# Designing a minibinder for a helix-turn-helix protein

The target is a helix-turn-helix protein from Limimonas halophila, and the sequence shown may be a single domain of it.

Target sequence: MTSSDKTITPGQCRAARGFLDWSRDQLAKAANVGVATIADFERGKRQPYERTLRDIRAAFEAEGIEFLQDPSPGLQISRLKIRE

Starting binder: SDAIKELLKEFAIVIPILFILAEEGSILFEANLQFITRAYKKLLKLYKDGDDDDDDDDGEESFENFKNIYEFYQDFLKNNKKEVEKAKKKLKSQ

Backbone model:
């Protein structure tokens, strides 16, 4: 198991959620994660487990948002990849 | 309304800079141009209509969402300072 994969950051999570106009409840439902976990993550209070971050990322990817990590964290809209 | 107007001004200043950077073929700048342009259109709609698209909330959560996008974007610009200065130079020489 390598740790070289980048996980999303609190900033990316807040920005992606904001782009979708999602509440924390809506993200929690989409990712099957507790809303308090998302709130703590976004506020920098607690680092979720890797599995939880993967589920959050997958929820955003299902909506057509992709996360860039190199050379710096970024956000992408994958229009051709989504249900358009 | 005053805070939203300030955000609109910030987006409007930066978008042409990202457009120039994206023309040079960088996937990173192109992706972020698309992201901020879509965010700008949503914020402009909020400012002009006063309508909040969230049925459960007033405009306060929507403004916070755009503030989060702005803060992410400011950090992004800091991380790409040299490229930004190059784009500003090109923009002036049009």
């Amino acid at each position: 198991m390598t740790s070289s994969d980048k996980t999303i950051t609190p900033g990316q999570c807040r920005a992606a959620r904001g782009f979708l106009d999602w509440s924390r409840d809506q993200l929690a439902k989409a990712a099957n994660v507790g809303v308090a976990t998302i709130a703590d993550f976004e506020r920098g209070k607690r680092q979720p487990y890797e599995r939880t971050l993967r589920d959050i990322r997958a929820a955003f990817e299902a909506e057509g948002i992709e996360f860039l990590q190199d050379p710096s964290p970024g956000l992408q809209i994958s229009r051709l990849k989504i249900r358009e | 309304s005053d805070a939203i107007k300030e955000l609109l001004k910030e987006f409007a200043i930066v978008i042409p800079i990202l457009f120039i950077l994206a023309e040079e073929g960088s996937i990173l700048f192109e992706a972020n141009l698309q992201f901020i342009t879509r965010a700008y259109k949503k914020l402009l709609k909020l400012y002009k209509d006063g309508d909040d698209d969230d049925d459960d909330d007033d405009g306060e959560e929507s403004f916070e969402n755009f503030k989060n996008i702005y803060e992410f974007y400011q950090d992004f610009l800091k991380n790409n300072k040299k490229e930004v200065e190059k784009a500003k130079k090109k923009l002036k020489s049009q």

All structures and binding outcomes here are computed predictions, not laboratory measurements.

## 1. Phe35 to Val and Phe76 to Leu

In the binder's second helix, Phe35 rests against target Phe19 and Leu75. Phe76, in its third helix, only grazes target Ser72 and Pro73. Changing them to Val and Leu is predicted to diminish binding greatly relative to the starting design, which remains the parent, the best design so far.

The candidate cannot be placed reliably on the target. Valine may be too short to cover the hydrophobic patch, although either substitution could be responsible.

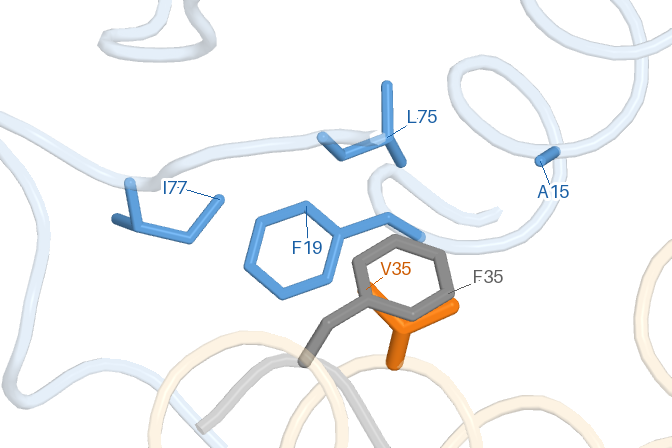
Phe35 to Val near target Ala15, Phe19, Leu75 and Ile77, with the old side chain gray, the new one orange and target residues blue. Each close-up shows one of several predicted models, with close polar atoms joined by dashes; the description keeps to bonds found in a majority of the models.

## 2. Phe35 to Ala and Asn68 to Lys

This candidate replaces Phe35 with Ala and puts Lys at Asn68, which lies against target Arg14 from the third helix. The predicted effect is strongly negative, and the parent stays.

No dependable binding geometry emerges. Alanine removes the ring that meets target Phe19 and Leu75, while lysine brings positive charge toward an arginine, so both are plausible causes.

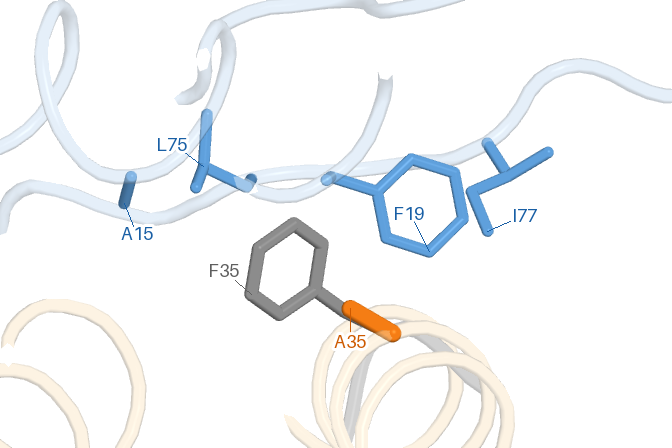
Phe35 to Ala, overlaid on the parent's pose, with target Ala15, Phe19, Leu75 and Ile77.

## 3. Arg38 to Tyr and Phe76 to Met

Arg38, in the second helix, leans on target Phe19 and Ile77. It becomes Tyr, while the lightly engaged Phe76 becomes Met. The pair is predicted to diminish binding and is discarded.

The modelled placement is uncertain. A rigid ring may follow this surface less well than arginine's flexible chain, but its effect cannot be separated from that of Met76.

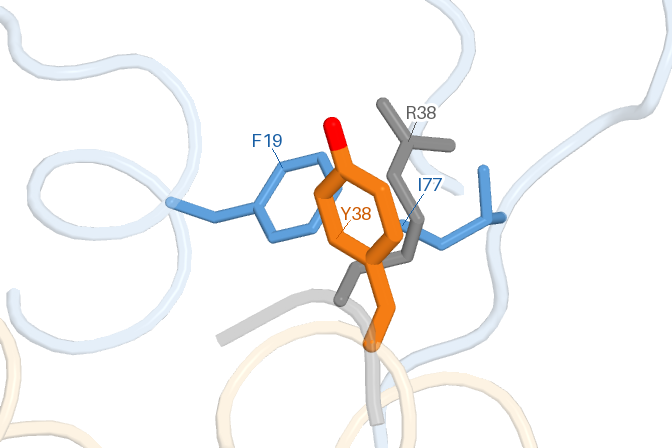
Arg38 to Tyr beside target Phe19 and Ile77.

## 4. Phe19 to Lys

The binder's own Phe19 sits in its first helix and makes no consistent contact with the target. Replacing it with Lys is predicted to boost binding greatly, and this candidate becomes the parent.

Lys19 also stays clear of the target, though binder Asn79 now meets target Ser72. The contacts do little to explain so large a gain. Exchanging a hydrophobic ring for a charged side chain may act indirectly, through the binder's fold.

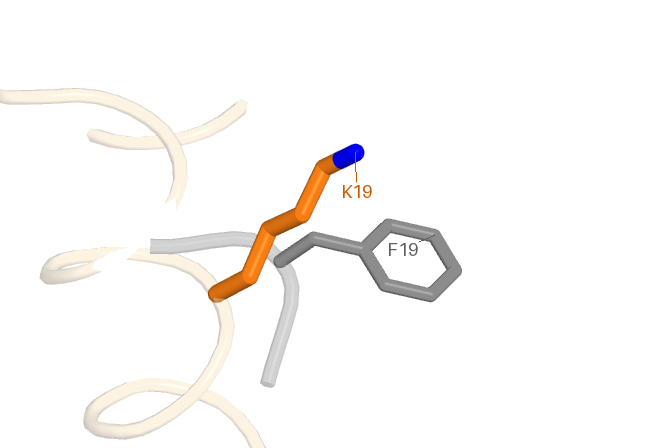
Binder Phe19 to Lys, with no target residue near enough to be drawn.

## 5. Leu28 to Phe and Ala31 to Gly

In the second helix, Leu28 contacts target Leu68 and Pro71, and Ala31 contacts target Gln76. With Phe and Gly in their places, the predicted effect is positive, and both are carried forward.

Phe28 keeps leucine's partners and adds Asp70 and Ser72 in the target loop, while Gly31 only brushes Leu75 and Gln76. Binder Asn32 and Gln34 gain hydrogen bonds to the backbone of target Leu75 and Ile77, respectively, and Gln34 takes over packing against Ile77 from Arg38. The ring probably covers the loop better, and glycine may let the helix approach the target strand, but their separate contributions are unknown.

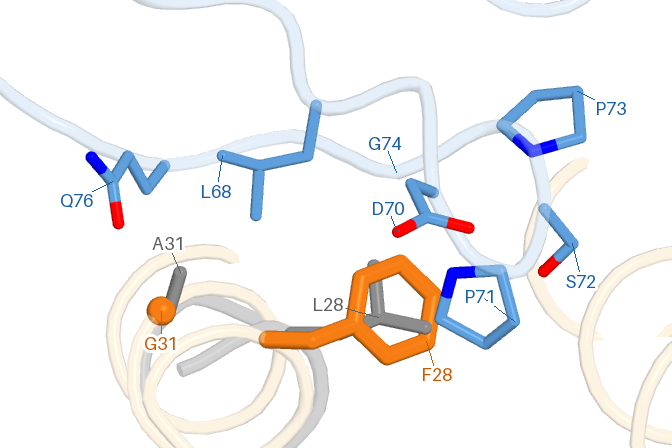
Leu28 to Phe and Ala31 to Gly, with target Leu68, Asp70 through Gly74, and Gln76.

## 6. Phe28 to Ile

Phe28, now spanning target Leu68, Asp70, Pro71 and Ser72, changes to Ile. This substitution alone is predicted to diminish binding sharply, so Phe28 stays.

Isoleucine reaches only Leu68 and Pro71, and binder Arg38 loses contact with target Ile82. Hydrophobicity alone appears insufficient here, with the breadth of the ring also mattering.

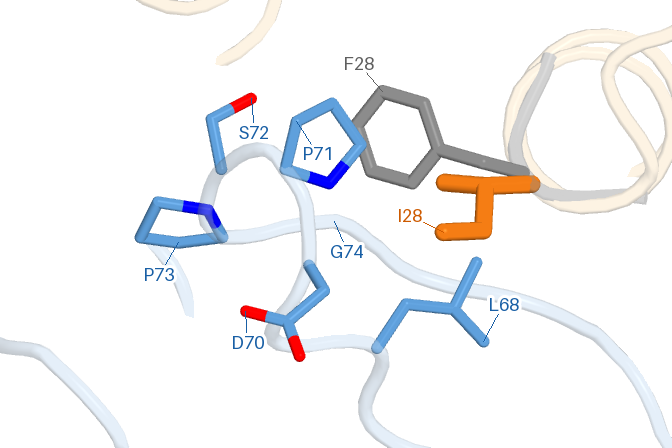
Phe28 to Ile against target Leu68 and Asp70 through Gly74.

## 7. Phe28 to Asn and Asn68 to Tyr

Here Asn replaces Phe28 on the target loop, and Tyr replaces Asn68 beside target Arg14. The predicted effect is large and negative, and neither is kept.

Asn28 touches Leu68 and hydrogen-bonds to the Asp70 backbone but gives up Pro71 and Ser72. Tyr68 still meets Arg14, while binder Gln34 and Arg38 both lose target Ile82. The hydrogen bond probably cannot repay the lost packing, though Tyr68 may share the cost.

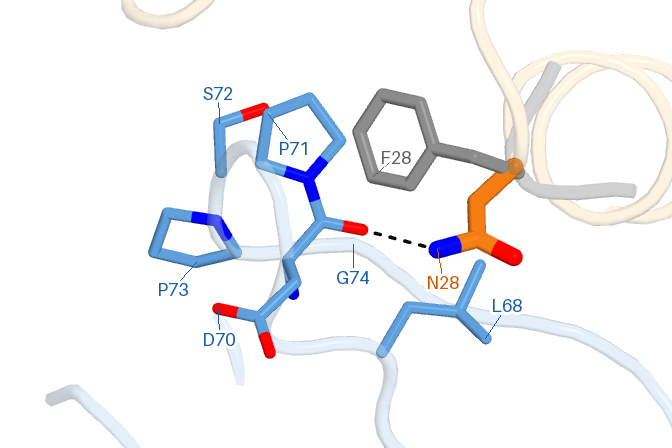
Phe28 to Asn near target Leu68 and Asp70 through Gly74.

## 8. Ala39 to Thr

Ala39, in the second helix, sits against target Phe19. Substituting Thr leaves predicted binding essentially unchanged, and the parent is retained.

Threonine makes only glancing contact with the ring. The position seems to tolerate a slightly larger, more polar residue without profiting from it.

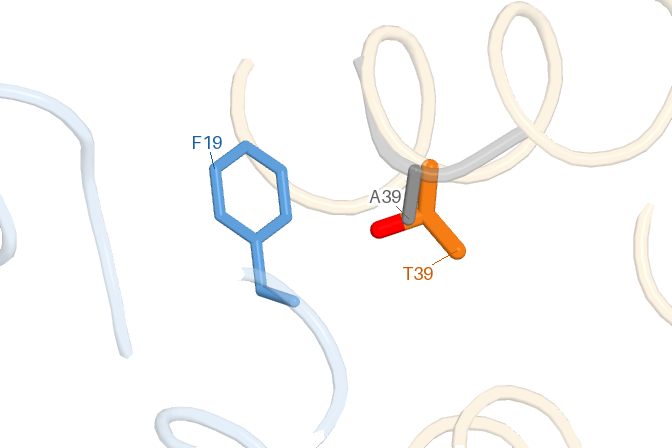
Ala39 to Thr beside target Phe19.

## 9. Asn68 to Asp

Asn68, the neighbor of target Arg14, becomes Asp, which is similar in shape but negatively charged. The substitution is predicted to diminish binding substantially and is dropped.

No trustworthy pose remains, so contacts cannot explain the loss. A salt bridge looks attractive on paper, but a nearby opposite charge does not guarantee the geometry needed to offset stripping water from a carboxylate.

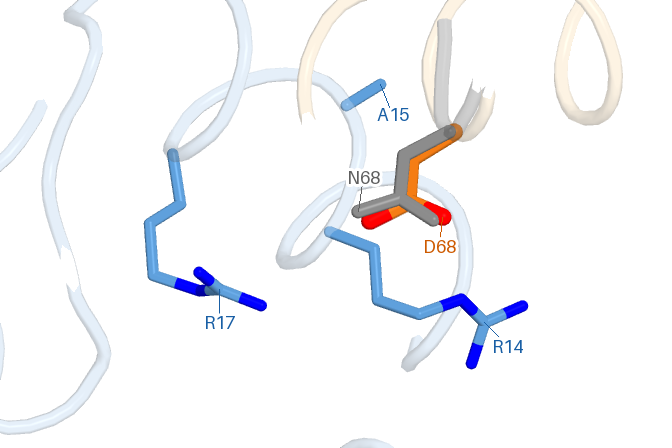
Asn68 to Asp, overlaid on the parent's pose, with target Arg14, Ala15 and Arg17.

## 10. Phe28 to Gln

Glutamine replaces the Phe28 ring, which covers target Leu68 and Asp70 through Ser72. For this candidate the predicted effect is negative, and the parent stands.

Gln28 contacts Leu68, Asp70 and Pro71 and hydrogen-bonds to the Asp70 backbone. It misses Ser72, and binder Gln34 no longer packs against target Ile77. Retaining more of the loop contact may be why glutamine costs less than isoleucine.

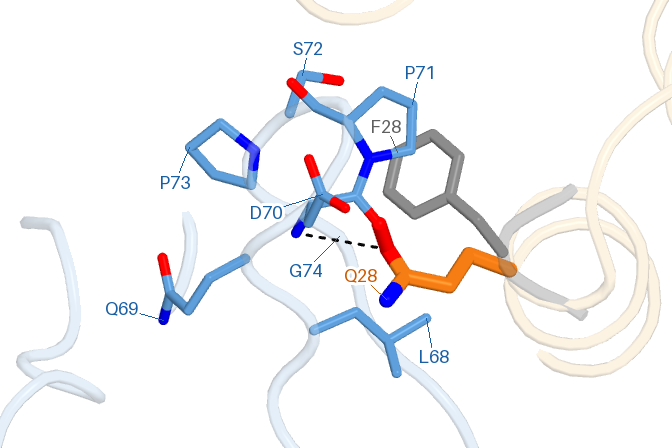
Phe28 to Gln alongside target Leu68 through Gly74.

## 11. Phe28 to Leu and Phe76 to Met

Phe28 on the target loop reverts to Leu, and Phe76, now just skimming target Pro73, becomes Met. Together they are predicted to diminish binding greatly, and both are set aside.

Leu28 holds only Leu68 and Pro71, while Met76 lightly touches Ser72 through Gly74. Binder Gln34 loses its contacts with target Ile77 and Ile82, including the hydrogen bond. The reduced loop coverage resembles that of Ile28, although Met76 may also contribute.

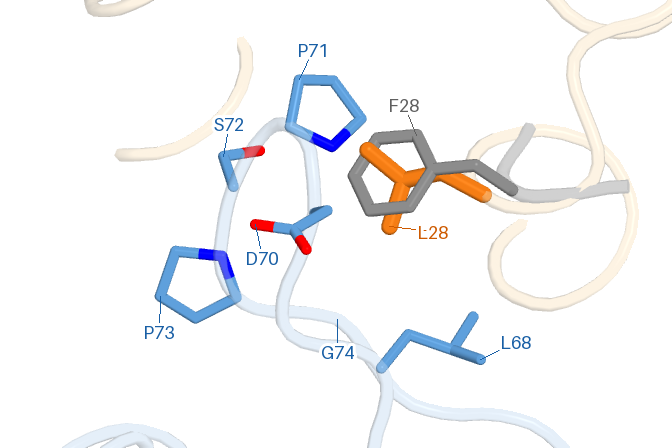
Phe28 to Leu with target Leu68 and Asp70 through Gly74.

## 12. Glu61 to Arg and Ile69 to Val

In the third helix, Glu61 scarcely reaches target Ser23, and Ile69 lies on target Ala15 and Phe19. Changing them to Arg and Val is predicted to boost binding, giving a new parent.

Arg61 packs against Ser23, and Val69 adds Gly18 to isoleucine's partners. In the second helix, Phe35 trades target Ile77 for Ile65, Arg38 trades Ile82 for Ile77, and Lys42 regains a hydrogen bond to the backbone of target Phe19. The smaller valine may seat the binder closer while arginine extends its reach, but neither is tested alone.

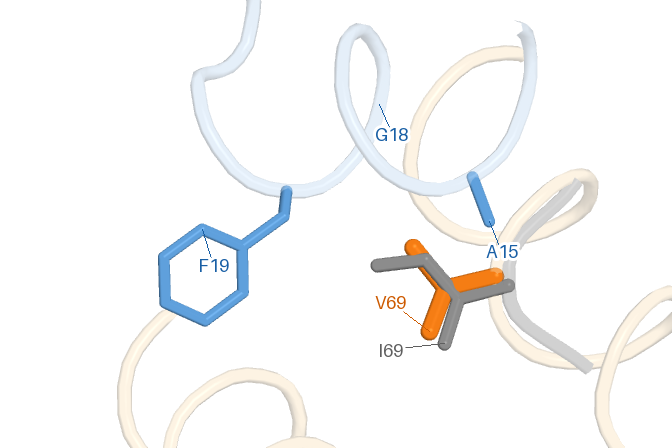
Ile69 to Val against target Ala15, Gly18 and Phe19.

## 13. Gly31 to Phe and Lys42 to Phe

Gly31 lightly touches target Leu75 and Gln76, while Lys42 packs against target Phe19 and hydrogen-bonds to its backbone. Both become Phe. A strongly negative effect is predicted, so the parent is unchanged.

The candidate finds no convincing placement. A ring at position 31 may crowd the target strand, and one at position 42 cannot supply lysine's side-chain hydrogen bond.

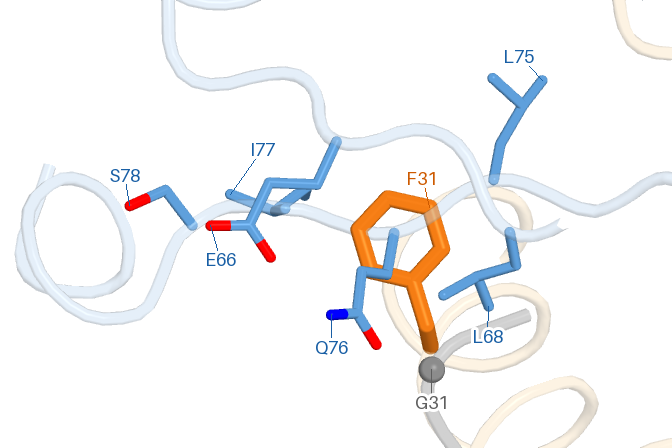
Gly31 to Phe, overlaid on the parent's pose, with target Glu66, Leu68 and Leu75 through Ser78.

## 14. Phe35 to Gly and Phe72 to Met

Phe35 now contacts target Phe19, Ile65, Leu75 and Gln76. Phe72, in the third helix, nestles between target Gly11, Gln12 and Ala15 on one side and Pro73 through Leu75 on the other. Replacing them with Gly and Met, respectively, is predicted to diminish binding severely, and both rings stay.

The pose becomes unreliable. Glycine probably leaves a cavity and weakens the helix, and methionine lacks a flat ring to fill its pocket. Either could account for the loss.

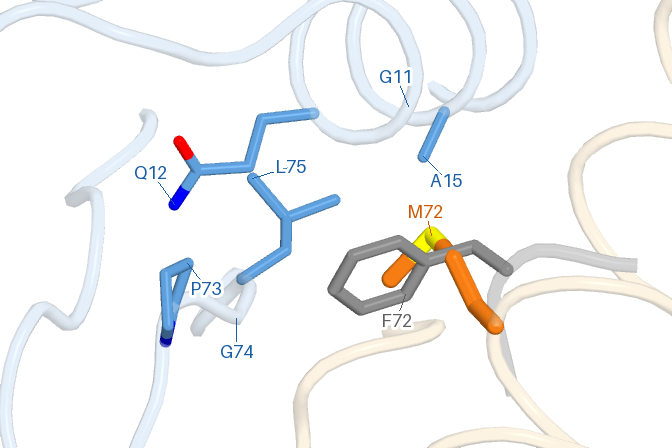
Phe72 to Met among target Gly11, Gln12, Ala15 and Pro73 through Leu75.

## 15. Arg61 to Gln and Asn65 to Ile

Arg61, which meets target Ser23, becomes Gln. Ile replaces Asn65, which lies against target Gly18 and hydrogen-bonds to Arg17, Asp21 and the Trp22 backbone. The predicted effect is strongly negative, and the candidate is discarded.

Its position on the target is unresolved. Isoleucine cannot reproduce asparagine's polar network, a likely cause, though the shorter residue at position 61 may matter too.

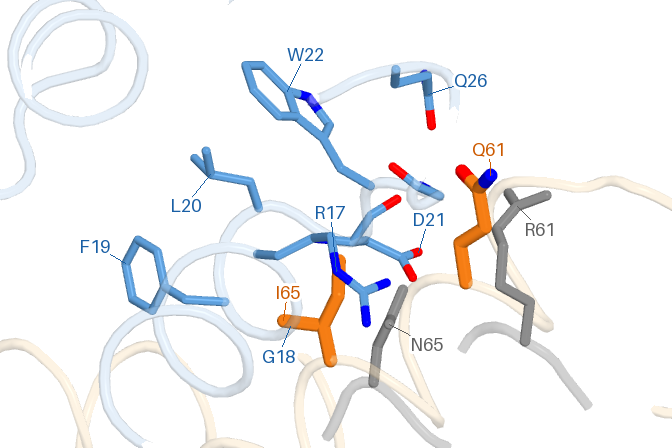
Asn65 to Ile and Arg61 to Gln, overlaid on the parent's pose, with target Arg17 through Ser23 and Gln26.

## 16. Asn32 to Asp and Phe72 to Asp

Aspartate replaces both Asn32, which touches target Gly74 and hydrogen-bonds to the Leu75 backbone, and Phe72, in the pocket by target Ala15. This pair is predicted to diminish binding greatly and is not carried forward.

No credible pose is found. Burying charge in the largely nonpolar pocket is probably costly, and placing acids at both positions near the same target strand may compound the problem.

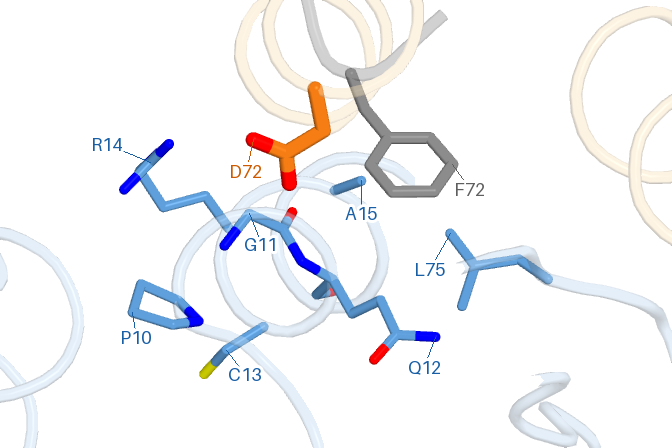
Phe72 to Asp, overlaid on the parent's pose, with target Pro10 through Ala15 and Leu75.

## 17. Phe72 to Tyr

Phe72, between the target helix and Pro73 through Leu75, gains a hydroxyl by becoming Tyr. The predicted effect is negative, so phenylalanine remains.

Tyr72 keeps Gly11, Gln12, Ala15 and Leu75 and hydrogen-bonds to the Pro73 backbone, but no longer packs against Pro73 or Gly74. Binder Phe28 shifts from target Asp70 to Pro73, and binder Asn80 loses its hydrogen bond to target Ser72. Accommodating the hydroxyl seems to disturb the fit around the loop.

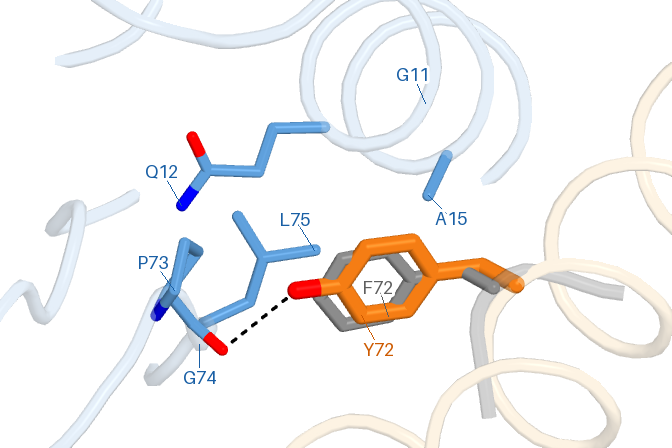
Phe72 to Tyr with target Gly11, Gln12, Ala15 and Pro73 through Leu75.

## 18. Gln34 to Arg

Gln34, in the second helix, now only skims target Ile77 and Ile82. With Arg there, predicted binding is about the same, and the parent is kept.

Arg34 lies near the like-charged target Arg79. Any repulsion appears mild, perhaps because this edge of the interface is open to water.

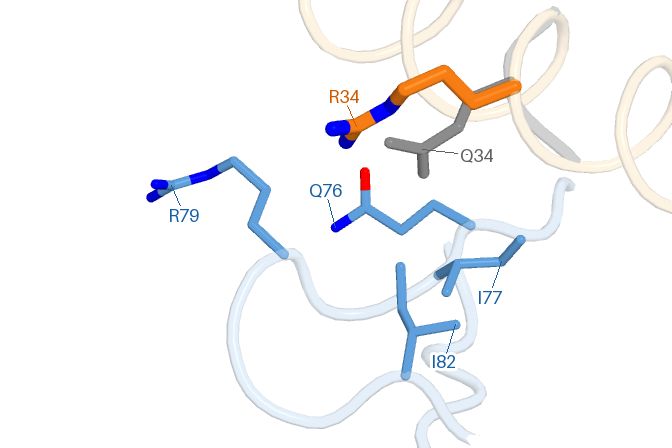
Gln34 to Arg near target Gln76, Ile77, Arg79 and Ile82.

## The final design and what the target wants

Candidate 12 is the best design, carrying Phe19 to Lys, Leu28 to Phe, Ala31 to Gly, Glu61 to Arg and Ile69 to Val. It is predicted to bind far better than the starting design, with a confidently modelled interface.

Final binder: SDAIKELLKEFAIVIPILKILAEEGSIFFEGNLQFITRAYKKLLKLYKDGDDDDDDDDGERSFENFKNVYEFYQDFLKNNKKEVEKAKKKLKSQ

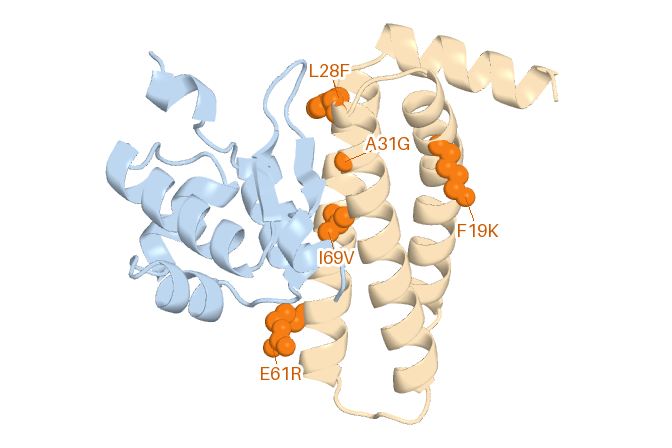
The final complex, with the target pale blue, the binder pale orange and side chains that differ from the start as orange spheres.

The predictions favor an interface built on binder phenylalanines: Phe28 across target Leu68 and the adjoining loop, Phe72 in the pocket between Ala15 and Leu75, and Phe35 over target Phe19 and Leu75. Single substitutions support the first two, whereas the evidence for Phe35 comes from paired changes.

Around these rings, the favored design has small residues where the chains approach closely, Gly31 and Val69. Asn32 and Lys42 bond to the target backbone, Asn65 engages the polar patch around target Asp21, and long side chains at 38 and 61 reach target Ile77 and Ser23. Away from the interface, Lys is favored over Phe at binder position 19, while positions 34 and 39 show some tolerance.

The predictions argue against shrinking the rings, trading their packing for a hydrogen bond, or replacing neutral Asn68 with Asp to pair with target Arg14. Less certainly, they also disfavor bulk at position 31 and hydrophobic replacements for the hydrogen-bonding residues at 42 and 65.